# Fitting a minibinder to a CBS domain protein

An oily patch on a protein poses a problem of both shape and chemistry. Covering it releases water, but any polar group buried along the way needs a new hydrogen-bonding partner. Our target, a CBS domain-containing protein from Nitrosotalea, offers such a patch: helices rich in leucine and alanine, bordered by charged and polar side chains.

Target sequence: MVMALAAHHVDIPHKTLGMIDDTTKDLPKVVSNPDGITVSSIMTRNVVTIDHTKTAHDAAVLMMEKRIGCVIITAYGKPFGIVTERDLARIVATLNMSNKCLILSYLASRPLIYANPTVTIQEAANILARYNIDHLPVLEGDKIVGMVTTRDLAMYLLYA

Starting binder, 85 residues: GPEEYDINGIIFHSEEKVFFMIRAQIEVIKEYKNDPEKYKMFKENFAKFVKESGFTADEVEEHLREVYGELDEDILEILEFLRNQ

Here is the predicted structure of the unmutated complex.
Amino acid sequence: MVMALAAHHVDIPHKTLGMIDDTTKDLPKVVSNPDGITVSSIMTRNVVTIDHTKTAHDAAVLMMEKRIGCVIITAYGKPFGIVTERDLARIVATLNMSNKCLILSYLASRPLIYANPTVTIQEAANILARYNIDHLPVLEGDKIVGMVTTRDLAMYLLYA
Amino acid sequence: GPEEYDINGIIFHSEEKVFFMIRAQIEVIKEYKNDPEKYKMFKENFAKFVKESGFTADEVEEHLREVYGELDEDILEILEFLRNQ
């Protein structure tokens, strides 16, 4: 299995330099916008994590307690994957298993798609749309420094 | 249509990306239906975003029906506001 970090590096750097691949709708390029606003300026910095050995029940409780729709799964203190309310709802609808028996390392969305802090909001919007995801972790190396969501982007535009 | 959409200094490289952000904004506006001050402000700024994109309210509605099928009352109210701008 290729590491999630490797997959993100290939997609994000290649896509953001889309002047080479300027013919597709999925390739964000800020050719005429050198002053693009980055994810670091709008991201949520209080990112909640949960260890990969915990259960879907534990994640659901944590989401409810923190009033959040997603948590980052860690393994050995490093980002491993993500689990969302949408993932948990899908599990209930499709699997005949107790939440208390389902280990997060099994159900984690992988590879982890993420951005570094210098990614622009338009690049982030394109990544979210391309992968049909609502949550984009922001990492600096192996460190989780933030999270950007489709809602964050929409709020940014609506407060403009 | 254009291969680029410059909206308030943010460049979108496809119609699909612009409509992705249109849908996201609509979902946020619906959350604020019971906050009259923010609801009005968000609808106004949304209308500005759509105007700068070059899409008409009818084109927005067509896209929303493609994605959602039948449109709920909240979306129809936002579209009506958009048409009156």

Each candidate mutates the incumbent, the best binder so far, and is judged against it. All structures and effects come from comparing computer-predicted interfaces, and none is measured.

## Around the target's Met155 and Tyr159

Q: What happens with Glu16 to Arg and Phe42 to Tyr together? The binder's Glu16 has no stable contact, while its Phe42 lies against the target's Met155, Leu158 and Tyr159.

A: Predicted binding is sharply reduced. No reliable bound arrangement emerges, so there are no new contacts to interpret, and this candidate cannot separate the charge reversal from the added hydroxyl.

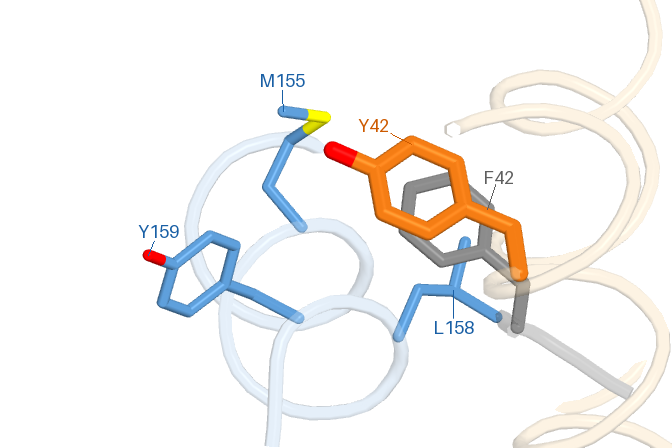
Phe42 to Tyr by Met155, Leu158 and Tyr159, with the old side chain gray, the new one orange and target residues blue. Here and below, any dashes link polar atoms that lie close in one sampled model; some don't hold up in repeat predictions, and the text doesn't count them.

Q: How about Met41 to Phe, where the methionine, in the binder's third helix, rests on the target's Tyr159?

A: Predicted binding is essentially unchanged. Phe41 rests on the same tyrosine, while the binder's Tyr32 loses touch with the target's Met155. Either nonpolar side chain seems adequate here, and the incumbent stays.

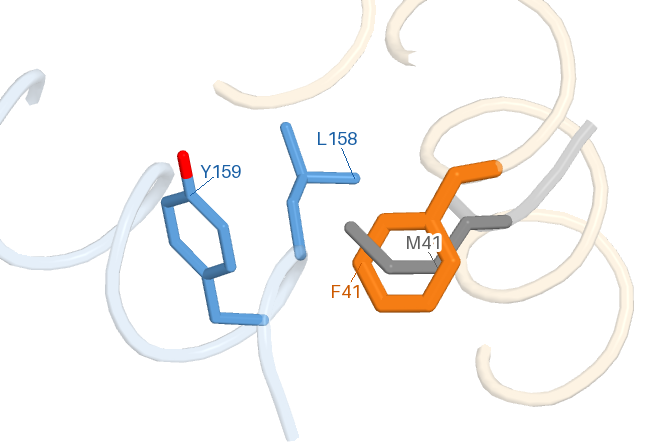
Met41 to Phe, with the target's Leu158 and Tyr159.

Q: What does Phe42 to Tyr do alone, adding a hydroxyl to the ring that meets the target's Met155, Leu158 and Tyr159?

A: It is predicted to impair binding, though less than the earlier pair. Tyr42 keeps Leu158 and Tyr159 but loses Met155. The binder's Lys38 also drops its hydrogen bond to Tyr159, although its Met21 gains the target's Ala154. The hydroxyl probably sits poorly in these largely nonpolar surroundings.

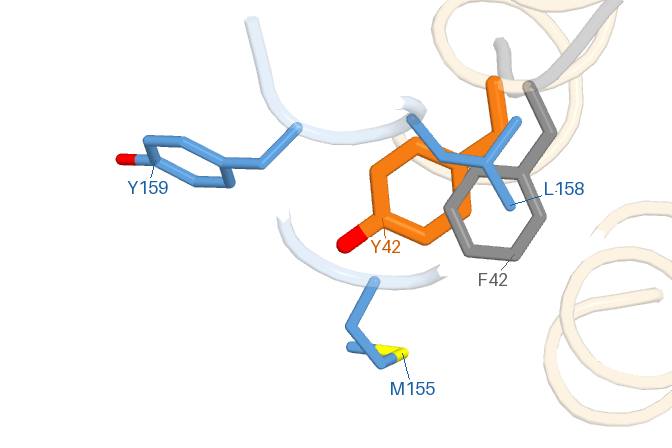
Phe42 to Tyr, beside the target's Met155, Leu158 and Tyr159.

Q: Val28, in the binder's second helix, sits against the target's Arg151, Met155 and Leu158. What follows from Val28 to Tyr?

A: The mutation is predicted to impair binding severely. Tyr28 keeps those partners and adds Ala154, but the binder's Tyr32 and Phe42 both lose Met155. The big ring likely crowds a space suited to valine, a reminder that touching more of the target need not mean fitting it better.

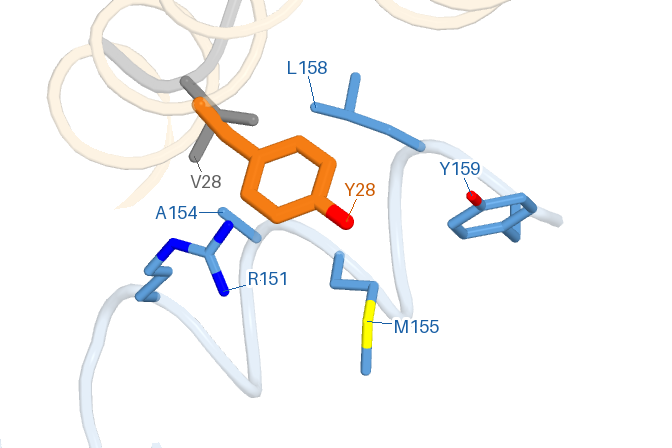
Val28 to Tyr among the target's Arg151, Ala154, Met155, Leu158 and Tyr159.

## The binder's loop and aromatic side chains

Q: How do His13 to Ile and Tyr32 to Trp fare? His13, in the loop before the second helix, grazes the target's Lys29. Tyr32 hydrogen-bonds to the target's Arg151 and leans on Met155.

A: Predicted binding is reduced. Ile13 only brushes Asn126, and Trp32 only brushes Arg151 and Met155. New contacts from the binder's Ile10 to Leu157 and Met21 to Ala154 do not compensate. Losing the tyrosine's hydrogen bond is a plausible cause, but neither mutation is tested alone.

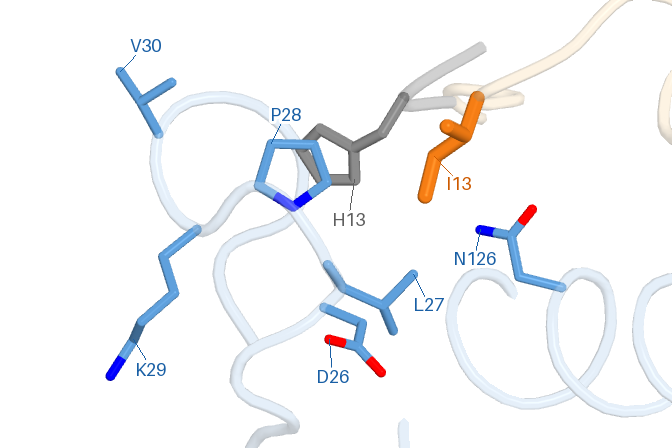
His13 to Ile, with the target's Asp26 through Val30 and Asn126.

Q: What about Phe20 to Tyr with Lys38 to Tyr? Phe20 covers the target's Leu128, Ala129 and Thr150, and Lys38 hydrogen-bonds to its Tyr159.

A: The pair leaves predicted binding about the same and is not kept. Tyr20 gives up Leu128 and Ala129, stays on Thr150, and hydrogen-bonds to Asp134 and Thr150. Tyr38 swaps a hydrogen bond for packing against Tyr159, and the binder's Ile10 reaches Leu157. These trades may roughly cancel. Unlike the hydroxyl at position 42, the one at position 20 finds polar partners.

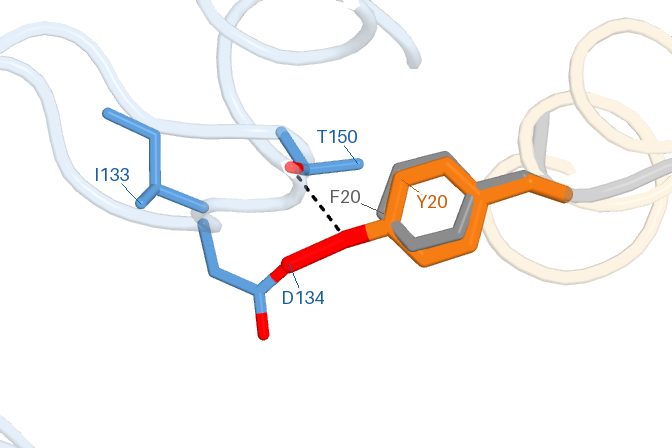
Phe20 to Tyr near the target's Ile133, Asp134 and Thr150, with the old binder overlaid on the new pose.

Q: In the binder's loop, Ile10 lies against the target's Gln122. What comes of Ile10 to Pro?

A: It is predicted to improve binding, and this candidate becomes the incumbent. Pro10 merely skims the target's Arg130, and the binder shifts position. Its Met21 gains Ala154, while Lys17 loses Ala129 and Phe42 loses Met155. These contacts do not explain the gain. Proline restricts the backbone, so it may favor a loop shape that seats the binder better.

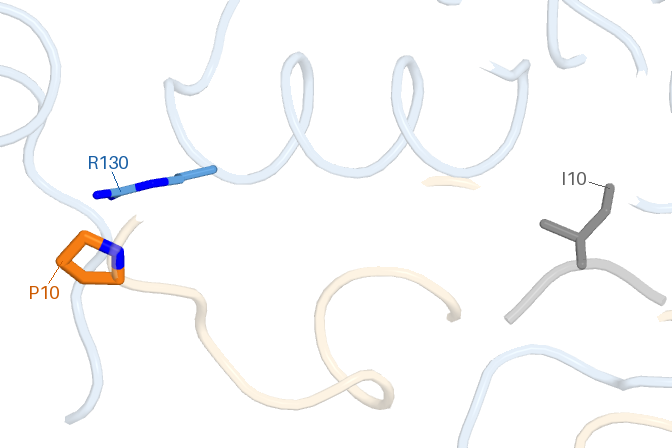
Ile10 to Pro and the target's Arg130, with the old binder overlaid on the new pose.

## The flanks of the patch

Q: Does Glu52 to Gln matter? This glutamate, in the binder's third helix, touches the target's Pro28.

A: Predicted binding hardly moves, and the incumbent stands. Gln52 makes only glancing contact with Pro28 and Val30. The glutamate had no salt bridge to lose, which may be why its charge counts for little.

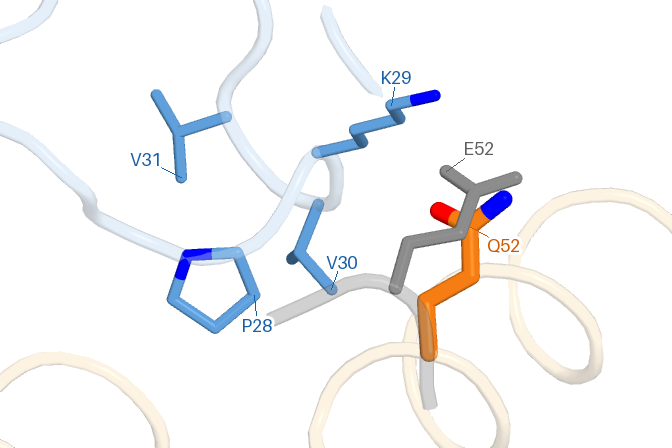
Glu52 to Gln beside the target's Pro28, Lys29, Val30 and Val31.

Q: The binder's Lys17 now lies against the target's Leu27 and Asn126. What is the effect of Lys17 to Gly?

A: Predicted binding is improved, and Gly17 joins Pro10 in the incumbent. The binder shifts again, with the glycine lightly touching Ala125, Asn126 and Ala129. Glycine usually costs a helix some stability, but removing a long, charged side chain may let this one settle more comfortably against the target's small alanines.

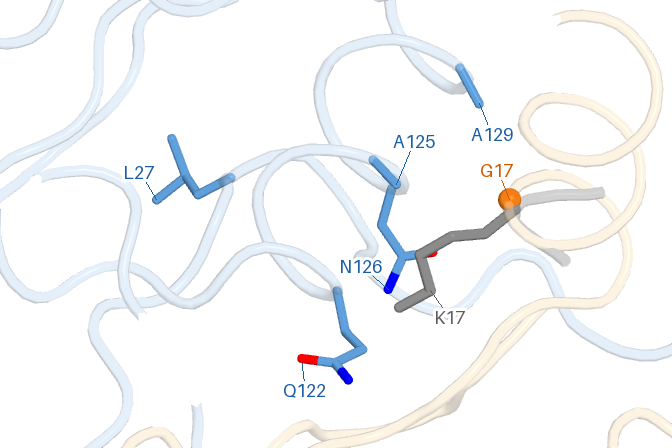
Lys17 to Gly, with the target's Leu27, Gln122, Ala125, Asn126 and Ala129.

Q: What of Phe55 to Leu, at a binder loop position with no lasting target contact?

A: Predicted binding is effectively unchanged, so Phe55 stays. The pose moves, but leucine finds no stable partner either, which fits a position contributing little in this arrangement.

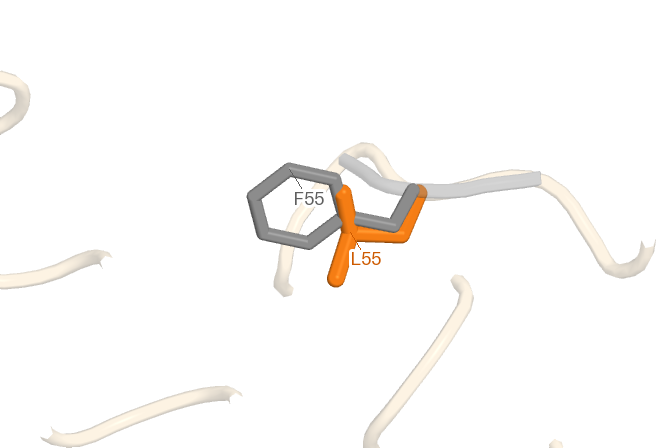
Phe55 to Leu, with the old binder overlaid on the new pose and no target residue near enough to draw.

## Along the binder's second and third helices

Q: What if Gly17 to Phe is combined with Glu44 to Lys? Gly17 skims the target's Ala125, Asn126 and Ala129, and Glu44 has no stable contact.

A: Together they are predicted to impair binding. Phe17 lands on Ala125, the pose shifts, and the binder's Met21 loses its own contact with that alanine. Lys44 finds no partner. Crowding at position 17 would fit glycine's advantage over lysine, though the charge reversal may also contribute.

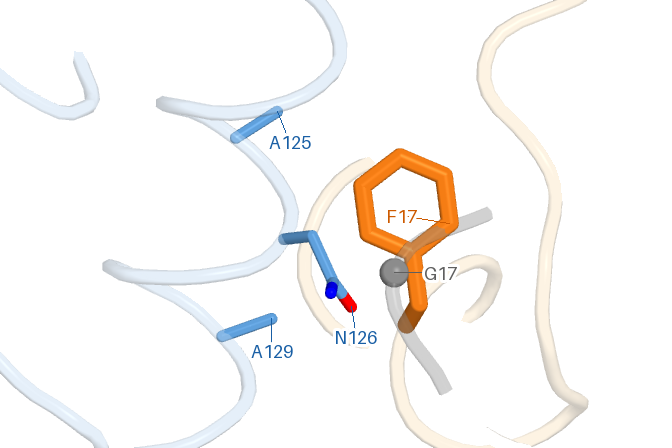
Gly17 to Phe, facing the target's Ala125, Asn126 and Ala129.

Q: The binder's Gln25 lies across the target's nonpolar Ala154, Leu157 and Leu158. How does Gln25 to Ile do?

A: Predicted binding is reduced. Ile25 touches the same residues from a shifted pose, so the contacts offer no explanation. Isoleucine branches close to the backbone and may fit less well than the slender, flexible glutamine, despite being more hydrophobic.

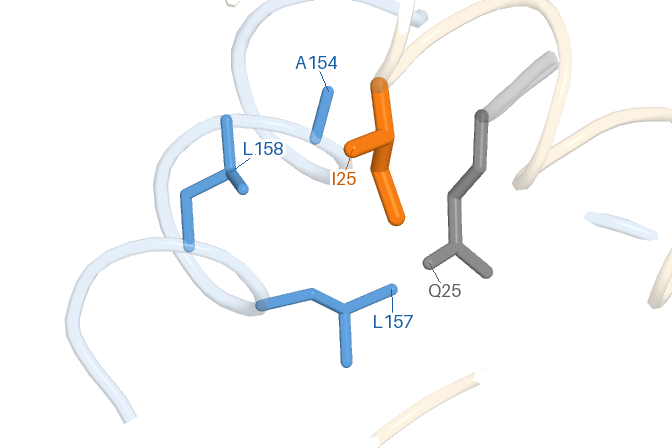
Gln25 to Ile against the target's Ala154, Leu157 and Leu158.

Q: And Glu15 to Asp, which shortens a binder side chain that has no steady hold on the target?

A: There is no appreciable change in predicted binding, and the incumbent remains. The pose shifts, but Asp15 keeps the same charge and is equally unengaged, so little seems to be at stake.

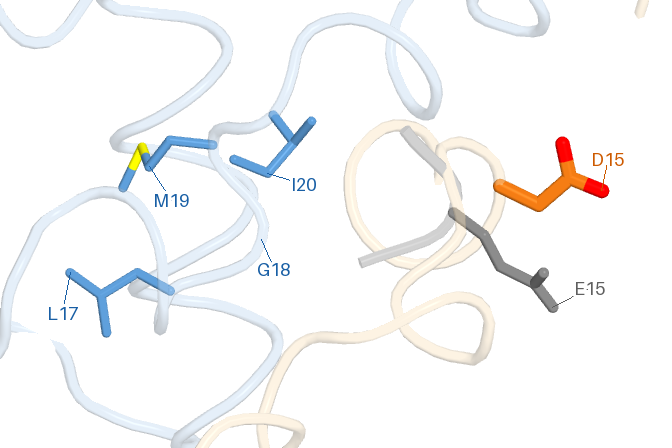
Glu15 to Asp, with the target's Leu17, Gly18, Met19 and Ile20.

Q: What results from Glu16 to Asp plus Asn45 to Val? Glu16 now rests on the target's Ala129. Asn45 lies against the target's Leu158 and hydrogen-bonds to its backbone.

A: Predicted binding is greatly reduced. In the shifted pose Asp16 scarcely reaches Ala129, while Val45 still touches Leu158 but cannot make the hydrogen bond. Leaving a backbone group without its partner is a likely cost, although the shorter acid could share the blame.

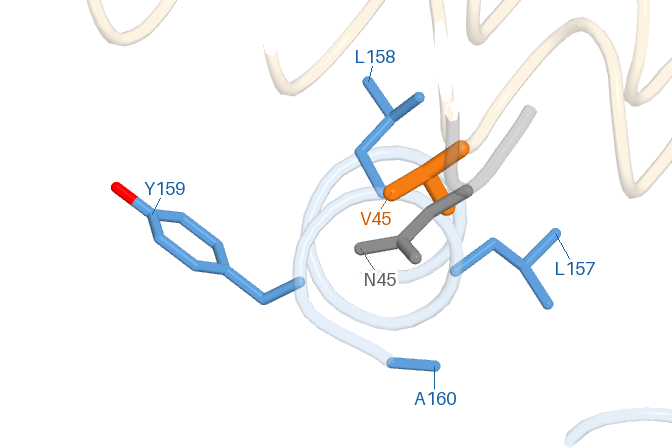
Asn45 to Val beside the target's Leu157, Leu158, Tyr159 and Ala160.

## Facing the target's Gln122 to Ala129

Q: How do Ile11 to Val and His13 to Phe play out in the binder's loop? Ile11 by now has no stable contact, and His13 just brushes the target's Asn126.

A: The pair is predicted to improve binding, and both mutations enter the incumbent. As the binder repositions, Phe13 nestles against Val31, Gln122, Ala125 and Leu157, while Val11 grazes Thr120 and Gln122. The binder's Phe12 gains the target's Val30, and its Ser14 forms a backbone hydrogen bond with Asn126. The new ring plausibly anchors the loop on mostly nonpolar surface, but its share cannot be separated from the valine's.

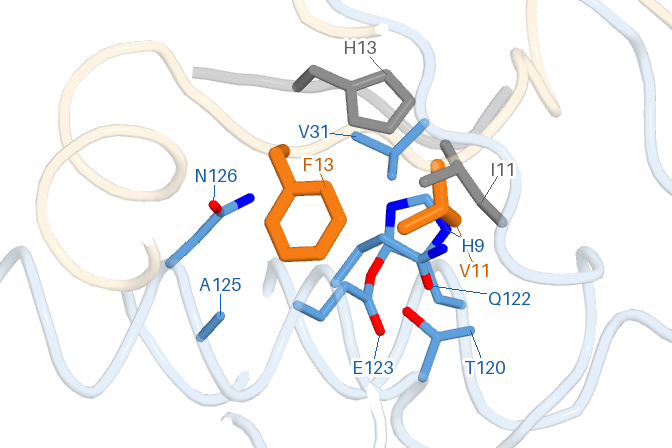
His13 to Phe and Ile11 to Val near the target's Val31, Thr120, Gln122, Ala125 and Asn126, with the old binder overlaid on the new pose.

Q: What happens with Pro10 to Gly and Phe20 to Asn? Pro10 now touches the target's Leu17, and Phe20 still covers its Leu128, Ala129 and Thr150.

A: Predicted binding is about unchanged, so neither is kept. The pose shifts, Gly10 makes a backbone hydrogen bond with Thr120, and Asn20 retains only Ala129. The binder's Met21 picks up Thr150 and its Val28 picks up Arg151. These gains may offset the lost ring.

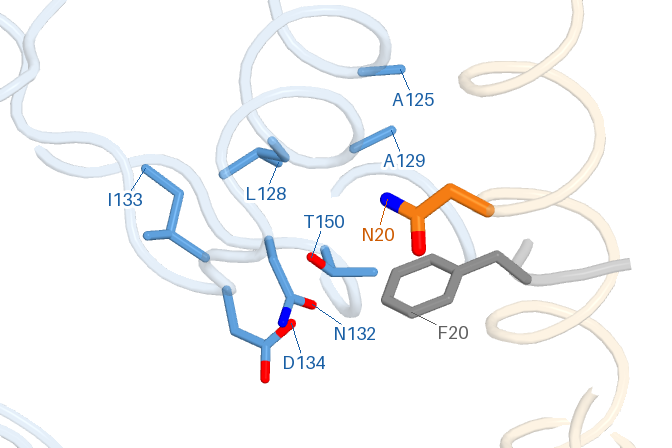
Phe20 to Asn amid the target's Ala125, Leu128, Ala129, Asn132, Ile133, Asp134 and Thr150.

## What this target wants

The best design carries Ile10 to Pro, Ile11 to Val, His13 to Phe and Lys17 to Gly. Its predicted binding is much improved over the start, and its interface is modelled with confidence.

Final binder: GPEEYDINGPVFFSEEGVFFMIRAQIEVIKEYKNDPEKYKMFKENFAKFVKESGFTADEVEEHLREVYGELDEDILEILEFLRNQ

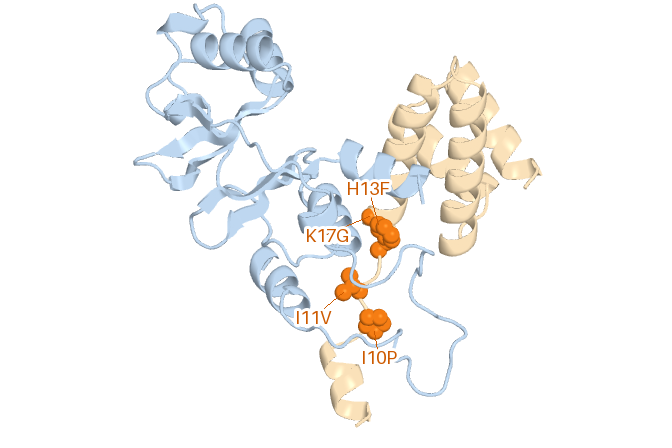
The final complex, with the target pale blue, the binder pale orange and side chains that differ from the start as orange spheres.

The predictions favor close-fitting cover over the target's Ala154, Met155, Leu157, Leu158 and Tyr159, supplied by the binder's Met21, Gln25, Val28, Ile29, Met41, Phe42 and Phe49. They prefer compact valine to tyrosine at position 28, plain phenylalanine to tyrosine at 42, and glutamine to isoleucine at 25.

Polar contacts border this core. The binder's Asn45 bonds to the backbone of the target's Leu158, Lys38 bonds to Tyr159, and Glu31 forms a salt bridge with Arg151, although Glu31 was never varied. Asn45, Glu16 and Tyr32 are prudent to keep, since candidates replacing them lost predicted binding, always alongside another mutation.

Toward the target's Gln122 to Ala129, the predictions favor proline over isoleucine at binder position 10, Val11 paired with an aromatic Phe13, and minimal bulk at 17. Positions 15, 41, 52 and 55 tolerate the substitutions tried, as do 20 and 38 within pairs. The things to avoid appear to be extra bulk where the helices sit close, hydroxyls without partners, and hydrophobic swaps that sacrifice a backbone hydrogen bond.